# Shaping a minibinder against a bacterial methyltransferase

The surface this minibinder covers is a helix and its neighboring loops and strands on a bacterial methylated-DNA--protein-cysteine methyltransferase. It mixes nonpolar side chains with arginines and acidic residues.

The target sequence is: MSSPTAAPAAAYAWYDLLESPVGTLFVGGSTAGVHRVEFMNDPRDEERSAVRLSVDAGLPVRRDAEAASTALGQLREYFAGARMQFDLPLAPRGTAFQRQVWEALRPIPHGVTTSYGAIAAAIGRPTASRAVGAANGQNPISIIVPCHRVVGSTGALTGYGGGMDRKRWLLDHETAQRQSRVA

The 69-residue binder starts as: MIEDWPDMTEDEKWRALARLARRGIAIAARGELTPEDRQTLRDIEELFESADRGEFTPEQRRLLARALE

Predicted starting complex, target first:
């Protein structure tokens, strides 16, 4: 089944940048999994995200297109309309409550939305909708952990760390993909 | 005792954060990180979070001021 245990091959966290319809994405991880997918708004955001990645992984950081290629490839397929689910190990850093929320986001299907209250109920904390909204906005792994699929009780686009324009785009993109598949 | 926090302009704050980001990546790009390096990176990362909230501790204010020196 598994190979004998070997010394860890990577002594660094890797990242690369991906151009996308919602701007440039910083995508970073390590042997533990993807730690971070962030939107870049300012040219110096790369440096800030790299520092955050180093803290996430506890490792030095390198830009490494080959190491990042699986994660970037799946994101390219998502944006091309060819991928509805991600198959990547994830290692988001956060509090126990934050991680519980982010884990509850993962099964939300492509093209489907839910509410903060529904997520709060799903994690057994039905009165914690506001805290769920805050954790949703602090999601370090945008798109792959689908925080854009959580909307306010009226369907309003609130509480998204990448901005409402990006949230709207991602939701419209997924709706269009679903309609294409049906047609 | 009066706080050591200087009255920094917004431009000075962003210049300090930019310098700290460059220092952070220089540390993070080393081949190995000492425990002191990891603590420095955590301190810098917390500054980015505090900047998003607009609230700095006195120690963070001193770090920002030193970054402009």
């Amino acid at each position: 089944m598994s190979s004998p245990t070997a010394a860890p091959a990577a002594a660094y966290a890797w990242y690369d940048l991906l151009e996308s319809p919602v701007g440039t994405l910083f995508v970073g991880g390590s042997t533990a999994g993807v730690h971070r997918v962030e939107f870049m708004n300012d040219p110096r955001d790369e440096e800030r995200s790299a520092v955050r990645l180093s803290v996430d992984a506890g490792l030095p950081v390198r830009r490494d297109a080959e190491a990042a290629s699986t994660a970037l490839g799946q994101l390219r397929e998502y944006f091309a309309g060819a991928r509805m689910q991600f198959d990547l190990p994830l290692a988001p850093r956060g509090t126990a409550f934050q991680r519980q929320v982010w884990e509850a986001l993962r099964p939300i299907p492509h093209g489907v939305t839910t509410s903060y209250g529904a997520i709060a109920a799903a994690i057994g904390r039905p009165t914690a909708s506001r805290a769920v909204g805050a954790a949703n906005g602090q999601n370090p792994i945008s798109i792959i952990v689908p925080c854009h699929r959580v909307v306010g009780s009226t369907g309003a686009l609130t509480g998204y760390g990448g901005g409402m324009d990006r949230k709207r785009w991602l939701l419209d993109h997924e709706t269009a993909q679903r309609q294409s598949r049906v047609a | 005792m009066i706080e050591d926090w200087p009255d920094m302009t917004e431009d000075e704050k962003w210049r300090a954060l930019a310098r700290l980001a460059r220092r952070g990546i220089a540390i993070a790009a080393r081949g190995e990180l000492t425990p002191e390096d990891r603590q420095t990176l955590r301190d810098i990362e917390e500054l980015f979070e505090s900047a998003d909230r607009g609230e700095f501790t006195p120690e963070q204010r001193r770090l920002l001021a030193r970054a402009l020196e």

Every structure here, and every verdict on binding, is computed rather than measured. Each mutant is made from and compared with the parent sequence, meaning the best design so far.

## The binder's first two helices and their connecting loop

True or false: W to E at position 14, A to N at position 21, L to T at position 41 and I to L at position 44 together raise predicted affinity? False; it goes down. In the parent sequence, all four residues brush the target helix, three of them at target V51. The mutant has no reliable pose, so lost nonpolar contact is only a possible explanation.

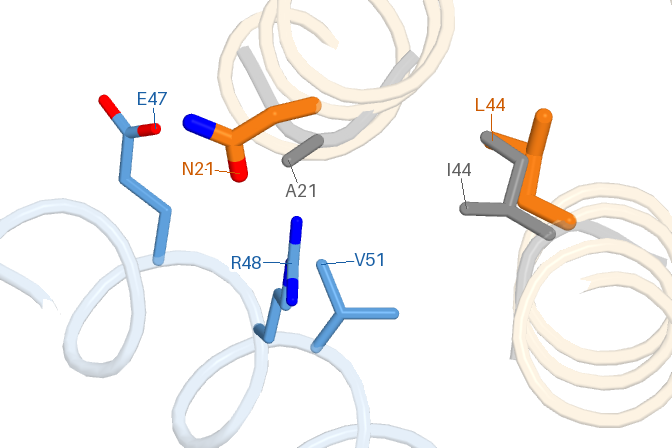
A to N at position 21 and I to L at position 44 are overlaid on the parent pose, with old side chains gray, new ones orange, and target E47, R48 and V51 blue. Dashes in these pictures mark polar contacts in a single prediction; the text follows the consensus of the predictions, so the two can differ.

With A to L at position 18, is the binder expected to hold on as well as before? No, it holds on less well. Binder A18 rests against target R44, and the leucine version cannot be placed with confidence. The space there may suit only a small side chain.

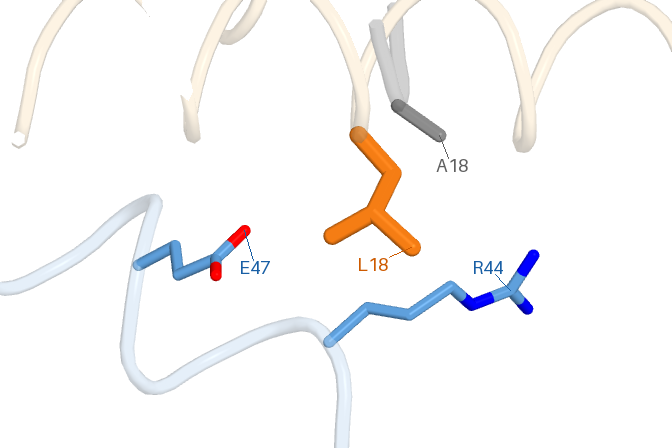
A to L at position 18 is shown beside target R44 and E47.

What is your best estimate: do L to F at position 33 and D to E at position 52 strengthen, weaken or preserve binding? They weaken it, by this prediction. Binder L33 lies against target L59 and P60, while binder D52 forms a salt bridge with target R52. Both mutations keep the chemistry but add size, and the uncertain pose leaves open which one matters.

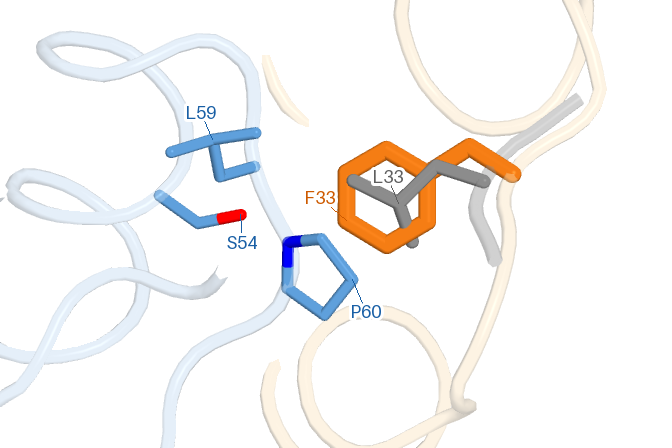
L to F at position 33 is shown with target S54, L59 and P60.

Better, worse or tie: how would you tag L to R at position 41 with E to D at position 45? Worse, as computed. Binder L41 grazes target V51, S54 and V55, while binder E45 leans on target R52 and V55 and pairs with target R93. No clear pose emerges, but a charge beside the valines and a shorter acid could each be costly.

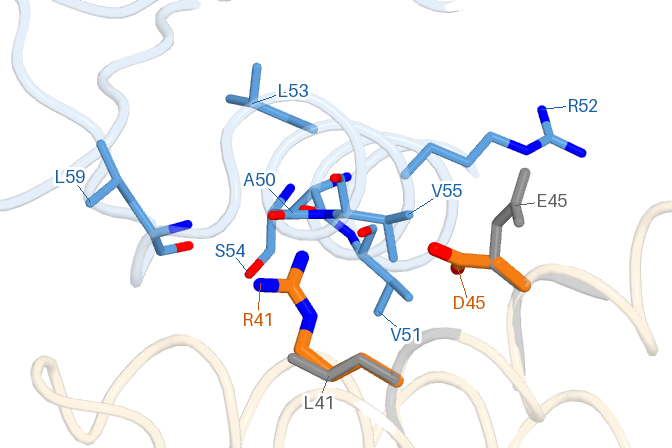
L to R at position 41 and E to D at position 45 are overlaid on the parent pose near target V51, R52 and V55.

Good or bad for binding: L to F at both positions 33 and 41? Bad, the prediction says. The leucines meet the target's loop and helix respectively, and where the phenylalanines sit is unresolved. Since both replacements are hydrophobic, shape probably matters at one or both sites.

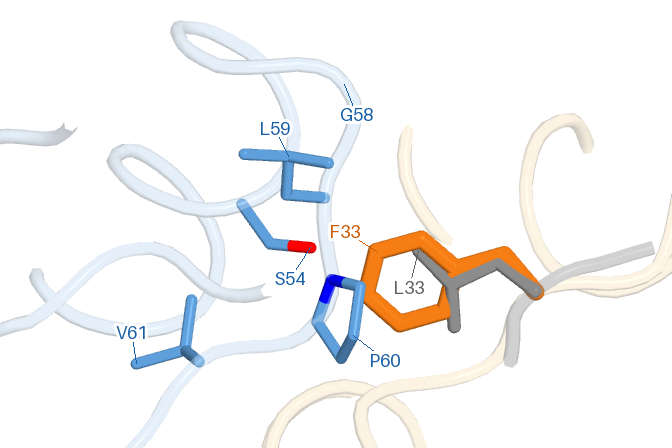
L to F at position 33 is overlaid on the parent pose near target L59 and P60.

True or false: L to T at position 41, on its own, boosts predicted affinity? False; affinity falls, and the binder's placement becomes doubtful. Threonine is shorter and more polar than leucine, which suggests that even the light contact of binder L41 with target V51 and V55 is useful.

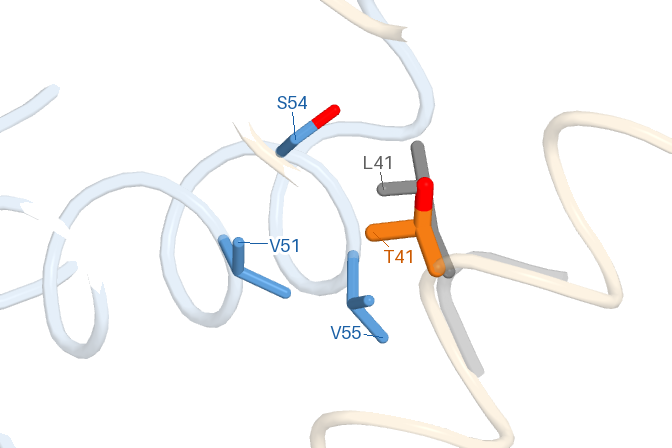
L to T at position 41 is overlaid on the parent pose beside target V51, S54 and V55.

Does the modelled binder hold on as well with A to Q at position 18 and R to Y at position 38? No, less well. In the parent sequence, binder A18 meets target R44, and binder R38 donates a hydrogen bond to the backbone of target G58. The new contacts are uncertain. Crowding at position 18 would echo the leucine result, but either mutation could be responsible.

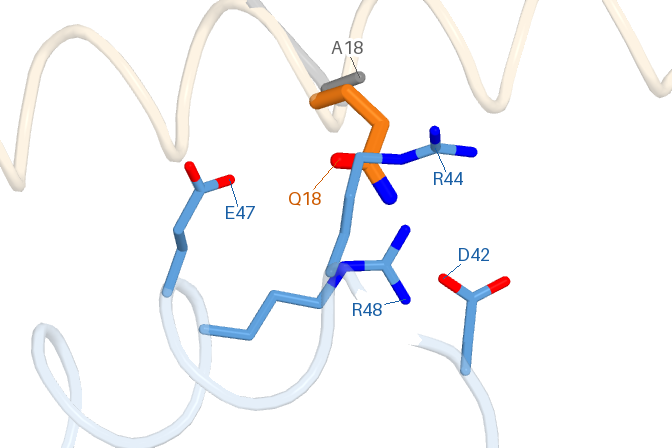
A to Q at position 18 is overlaid on the parent pose near target D42, R44, E47 and R48.

Would you estimate that A to S at position 18, G to Y at position 24, A to L at position 28 and E to Q at position 45 strengthen, weaken or preserve binding? They are predicted to weaken it. Binder G24 skims target V51, and binder A28 makes a backbone-to-backbone hydrogen bond with target V61. Larger residues may obstruct this close approach, though four mutations and no dependable pose leave the cause open.

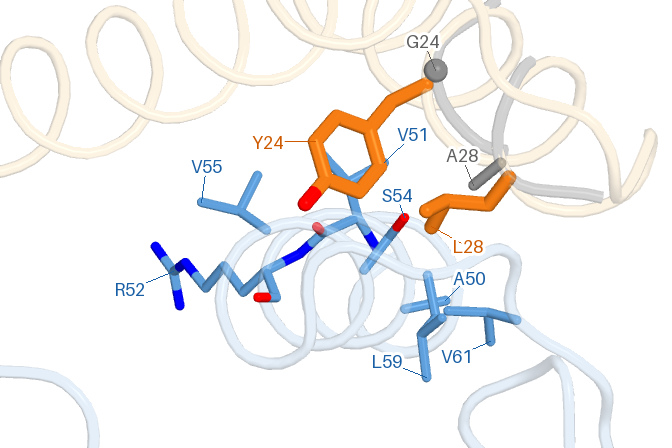
G to Y at position 24 and A to L at position 28 are overlaid on the parent pose near target V51, L59 and V61.

Which tag fits I to T at position 25, R to K at position 30, L to P at position 33 and I to A at position 44: better, worse or tie? Worse, by prediction. In the parent sequence, these positions touch target E47, P60, the L59 and P60 pair, and V51, respectively. The mutant finds no convincing placement, perhaps because three hydrophobic side chains shrink at once.

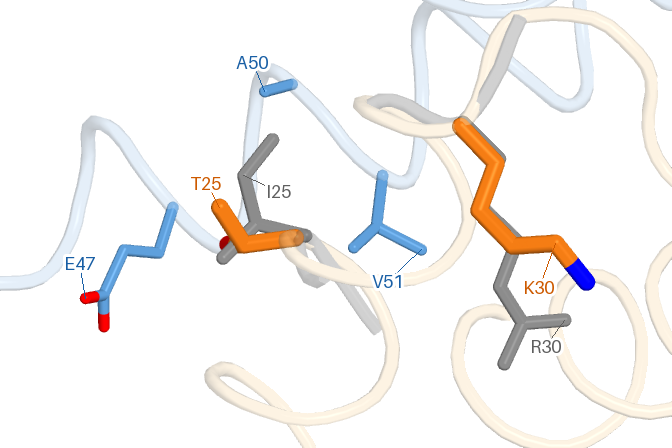
I to T at position 25 and R to K at position 30 are overlaid on the parent pose with target E47, A50 and V51.

Is E to W at position 45 good or bad for predicted binding? Bad. Binder E45 lies against target R52 and V55 and forms a salt bridge with target R93. Tryptophan's contacts cannot be read reliably, but its double ring may be too bulky for this spot.

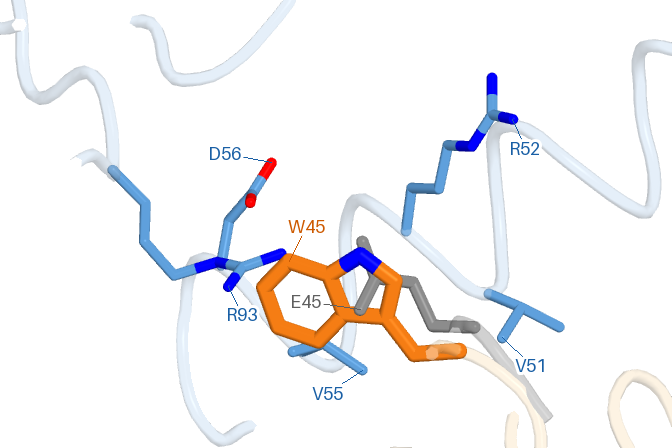
E to W at position 45 is overlaid on the parent pose among target R52, V55, D56 and R93.

True or false: W to Y at position 14, G to L at position 31, L to Y at position 33 and R to M at position 42 increase computed affinity? False; it decreases. Binder W14 brushes target R48, binder G31 and L33 meet target P60, and binder R42 rests on target V55. The binder's loop may resist added bulk, but without a trustworthy pose the contacts cannot explain the loss.

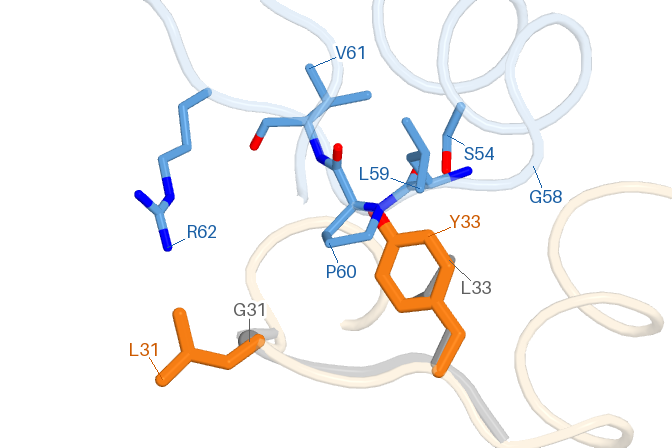
G to L at position 31 and L to Y at position 33 are overlaid on the parent pose near target L59, P60 and V61.

Is the predicted grip as good after G to A at position 24, L to R at position 33, E to R at position 45 and F to E at position 48? No, it is weaker, and the pose is uncertain. Binder F48 covers target R48 and V51, much as binder L33 covers target L59 and P60. Charged replacements plausibly suit these packing roles poorly.

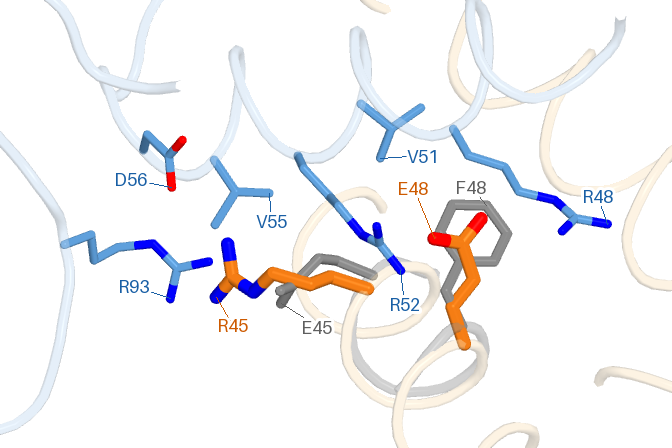
E to R at position 45 and F to E at position 48 are overlaid on the parent pose near target R48, V51, R52 and R93.

## Along the target helix, from the R44 loop to D56

By your estimate, does R to E at position 22 strengthen, weaken or preserve binding? It strengthens it, by this prediction. Binder R22 only grazes target E47, whereas binder E22 forms a salt bridge with target R44. Offering an acid to that arginine probably explains the gain, and this mutant becomes the parent sequence.

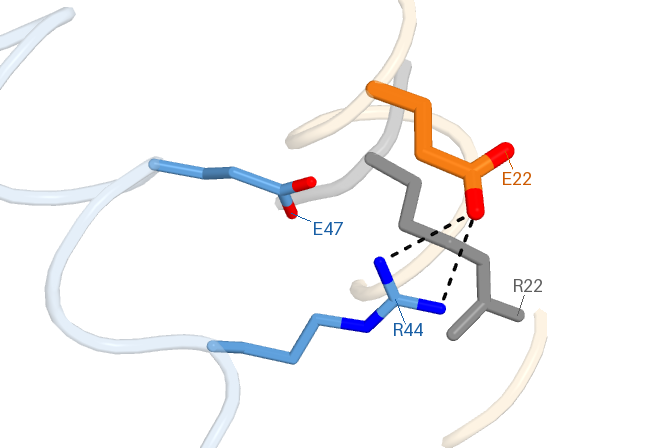
R to E at position 22 is shown with target R44 and E47.

Better, worse or tie for I to F at position 25 with E to A at position 45? Far better, as computed, and both mutations carry forward. Binder I25 contacts target E47 and A50; phenylalanine keeps both and also reaches the aromatic target Y15. In this parent's model, binder E45 rests on target R52 and V55 but lies near the like charge of target D56, whereas alanine just brushes target V51 and V55. Added packing and relieved repulsion may both help, though their shares cannot be separated.

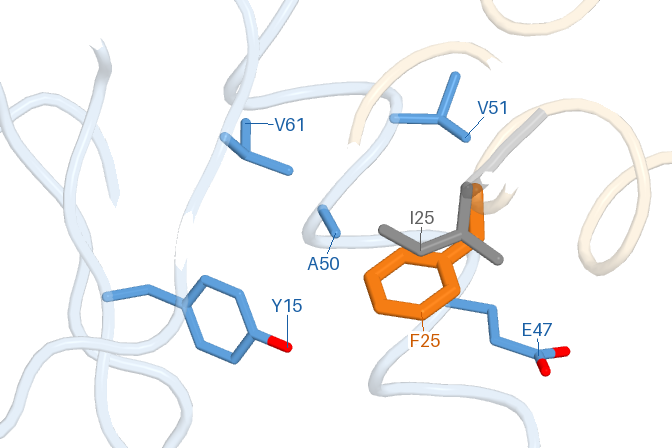
I to F at position 25 is shown with target Y15, E47 and A50.

Good or bad for binding: E to Q at position 22, A to K at position 45, F to L at position 48 and E to R at position 49? Bad, with a large predicted loss and no credible pose. In this parent's model, binder E22 lies near target E47, binder A45 and F48 meet the target helix, and binder E49 grazes target Q138. The mutant turns more positive against an arginine-rich surface and gives up the ring covering target R48 and V51, either of which could hurt.

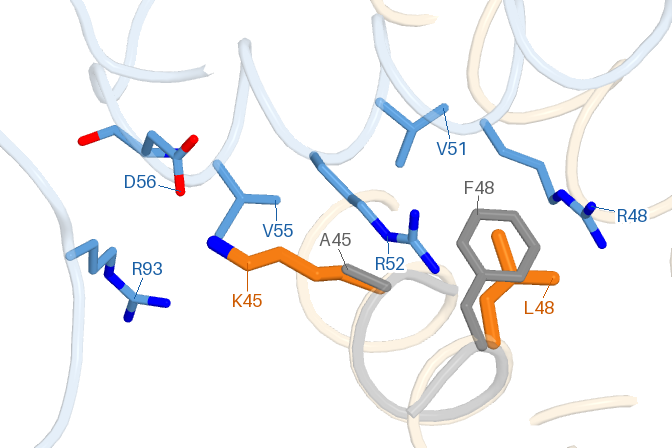
A to K at position 45 and F to L at position 48 are overlaid on the parent pose near target R48, V51, R52 and V55.

True or false: M to P at position 1, E to D at position 49, S to A at position 50 and R to K at position 61 boost predicted affinity? True, it goes up, and all four join the parent sequence. Binder position 49 trades a glancing contact with target Q138 for a salt bridge with target R52. The other three make no lasting target contact before or after, so the bridge is a plausible cause, though it is not tested alone.

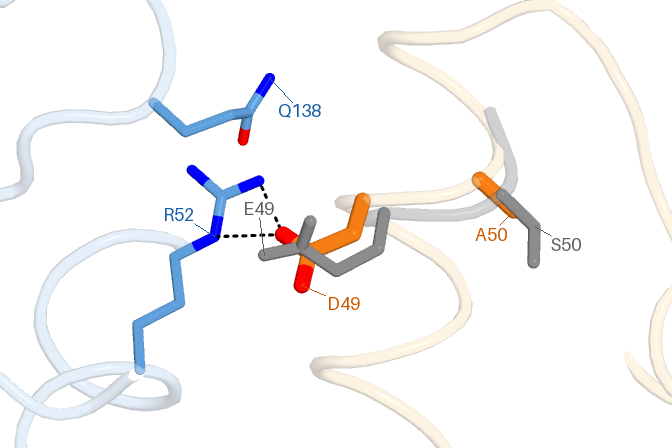
E to D at position 49 and S to A at position 50 are shown with target R52 and Q138.

## The target loops flanking the helix

Does the modelled binder hold on as well with W to D at position 14, A to Y at position 18, A to F at position 21 and G to I at position 31? No, less well, so the parent sequence stays. Binder W14 now rests on target D42, a contact that aspartate loses. Binder Y18 presses on target R44 and binder F21 on target R44 and R48, where the alanines made only light contact. Binder I31, like glycine, just skims target A10 and P60. Losing tryptophan or crowding the helix may outweigh the added packing.

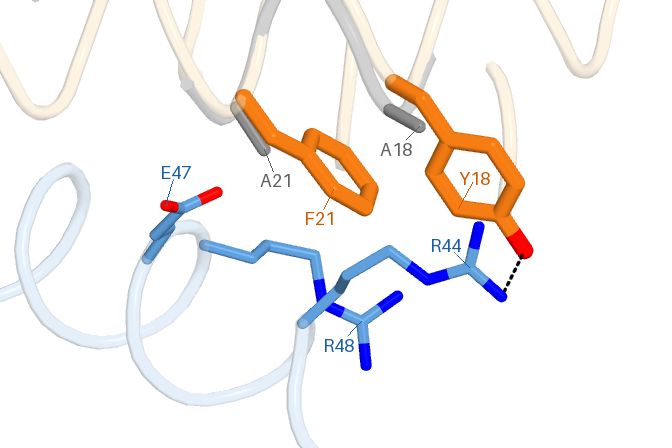
A to Y at position 18 and A to F at position 21 are shown with target R44, E47 and R48.

Would you expect R to H at position 38 to strengthen, weaken or preserve binding? It roughly preserves it, by this prediction, and the parent sequence keeps arginine. Binder R38 hydrogen-bonds to the backbone of target G58, while histidine simply rests against that residue. The mutant also loses the bridge from binder E22 to target R44 and the contact of binder L33 with target L59, so the contacts do not readily explain the tie.

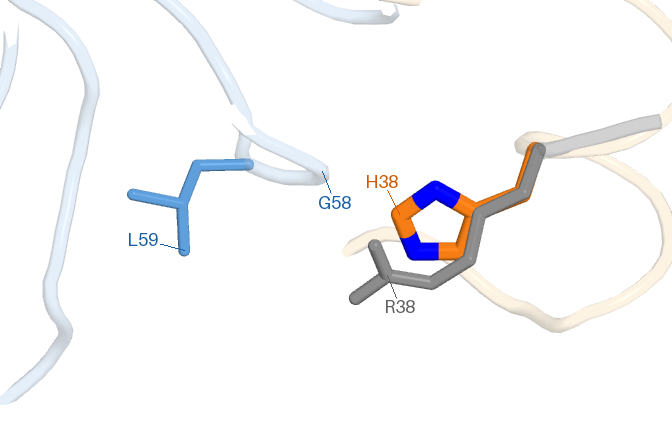
R to H at position 38 is shown beside target G58 and L59.

## The whole interface

The best design, predicted to be far better than the start, carries M to P at position 1, R to E at position 22, I to F at position 25, E to A at position 45, E to D at position 49, S to A at position 50 and R to K at position 61.

Its sequence is: PIEDWPDMTEDEKWRALARLAERGFAIAARGELTPEDRQTLRDIAELFDAADRGEFTPEQKRLLARALE

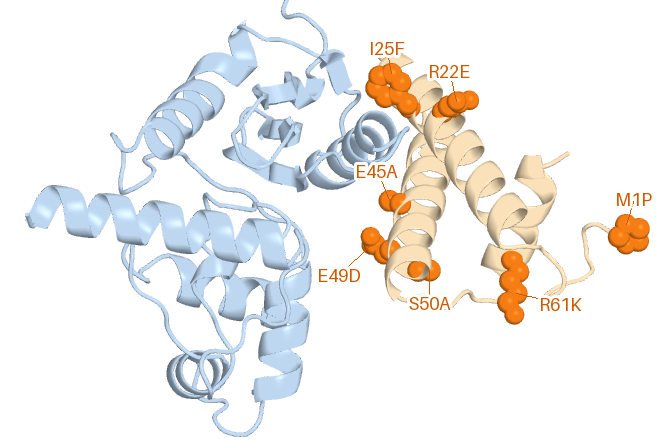
The final complex shows the target in pale blue and the binder in pale orange, with side chains that differ from the start as orange spheres.

The predictions favor a nonpolar center, with binder L41, I44 and F48 around target V51, an aromatic ring at binder position 25 reaching target Y15, and a small neutral residue at binder position 45. Around that center they favor acids facing arginines: binder E22 for target R44, and binder D49 and D52 for target R52.

At the edges, the favored design keeps binder W14 on target D42, binder L33 on target L59 and P60, and binder R42 on target V55. Binder A28 and R38 hydrogen-bond to the target backbone, although histidine serves about as well at position 38.

The clearest things to avoid, each predicted to hurt on its own, are leucine at binder position 18, threonine at 41 and tryptophan at 45. Combined mutations also argue, less firmly, against enlarging the small residues of the binder's first helix, replacing binder L33 or F48, and adding positive charge opposite the target's arginines.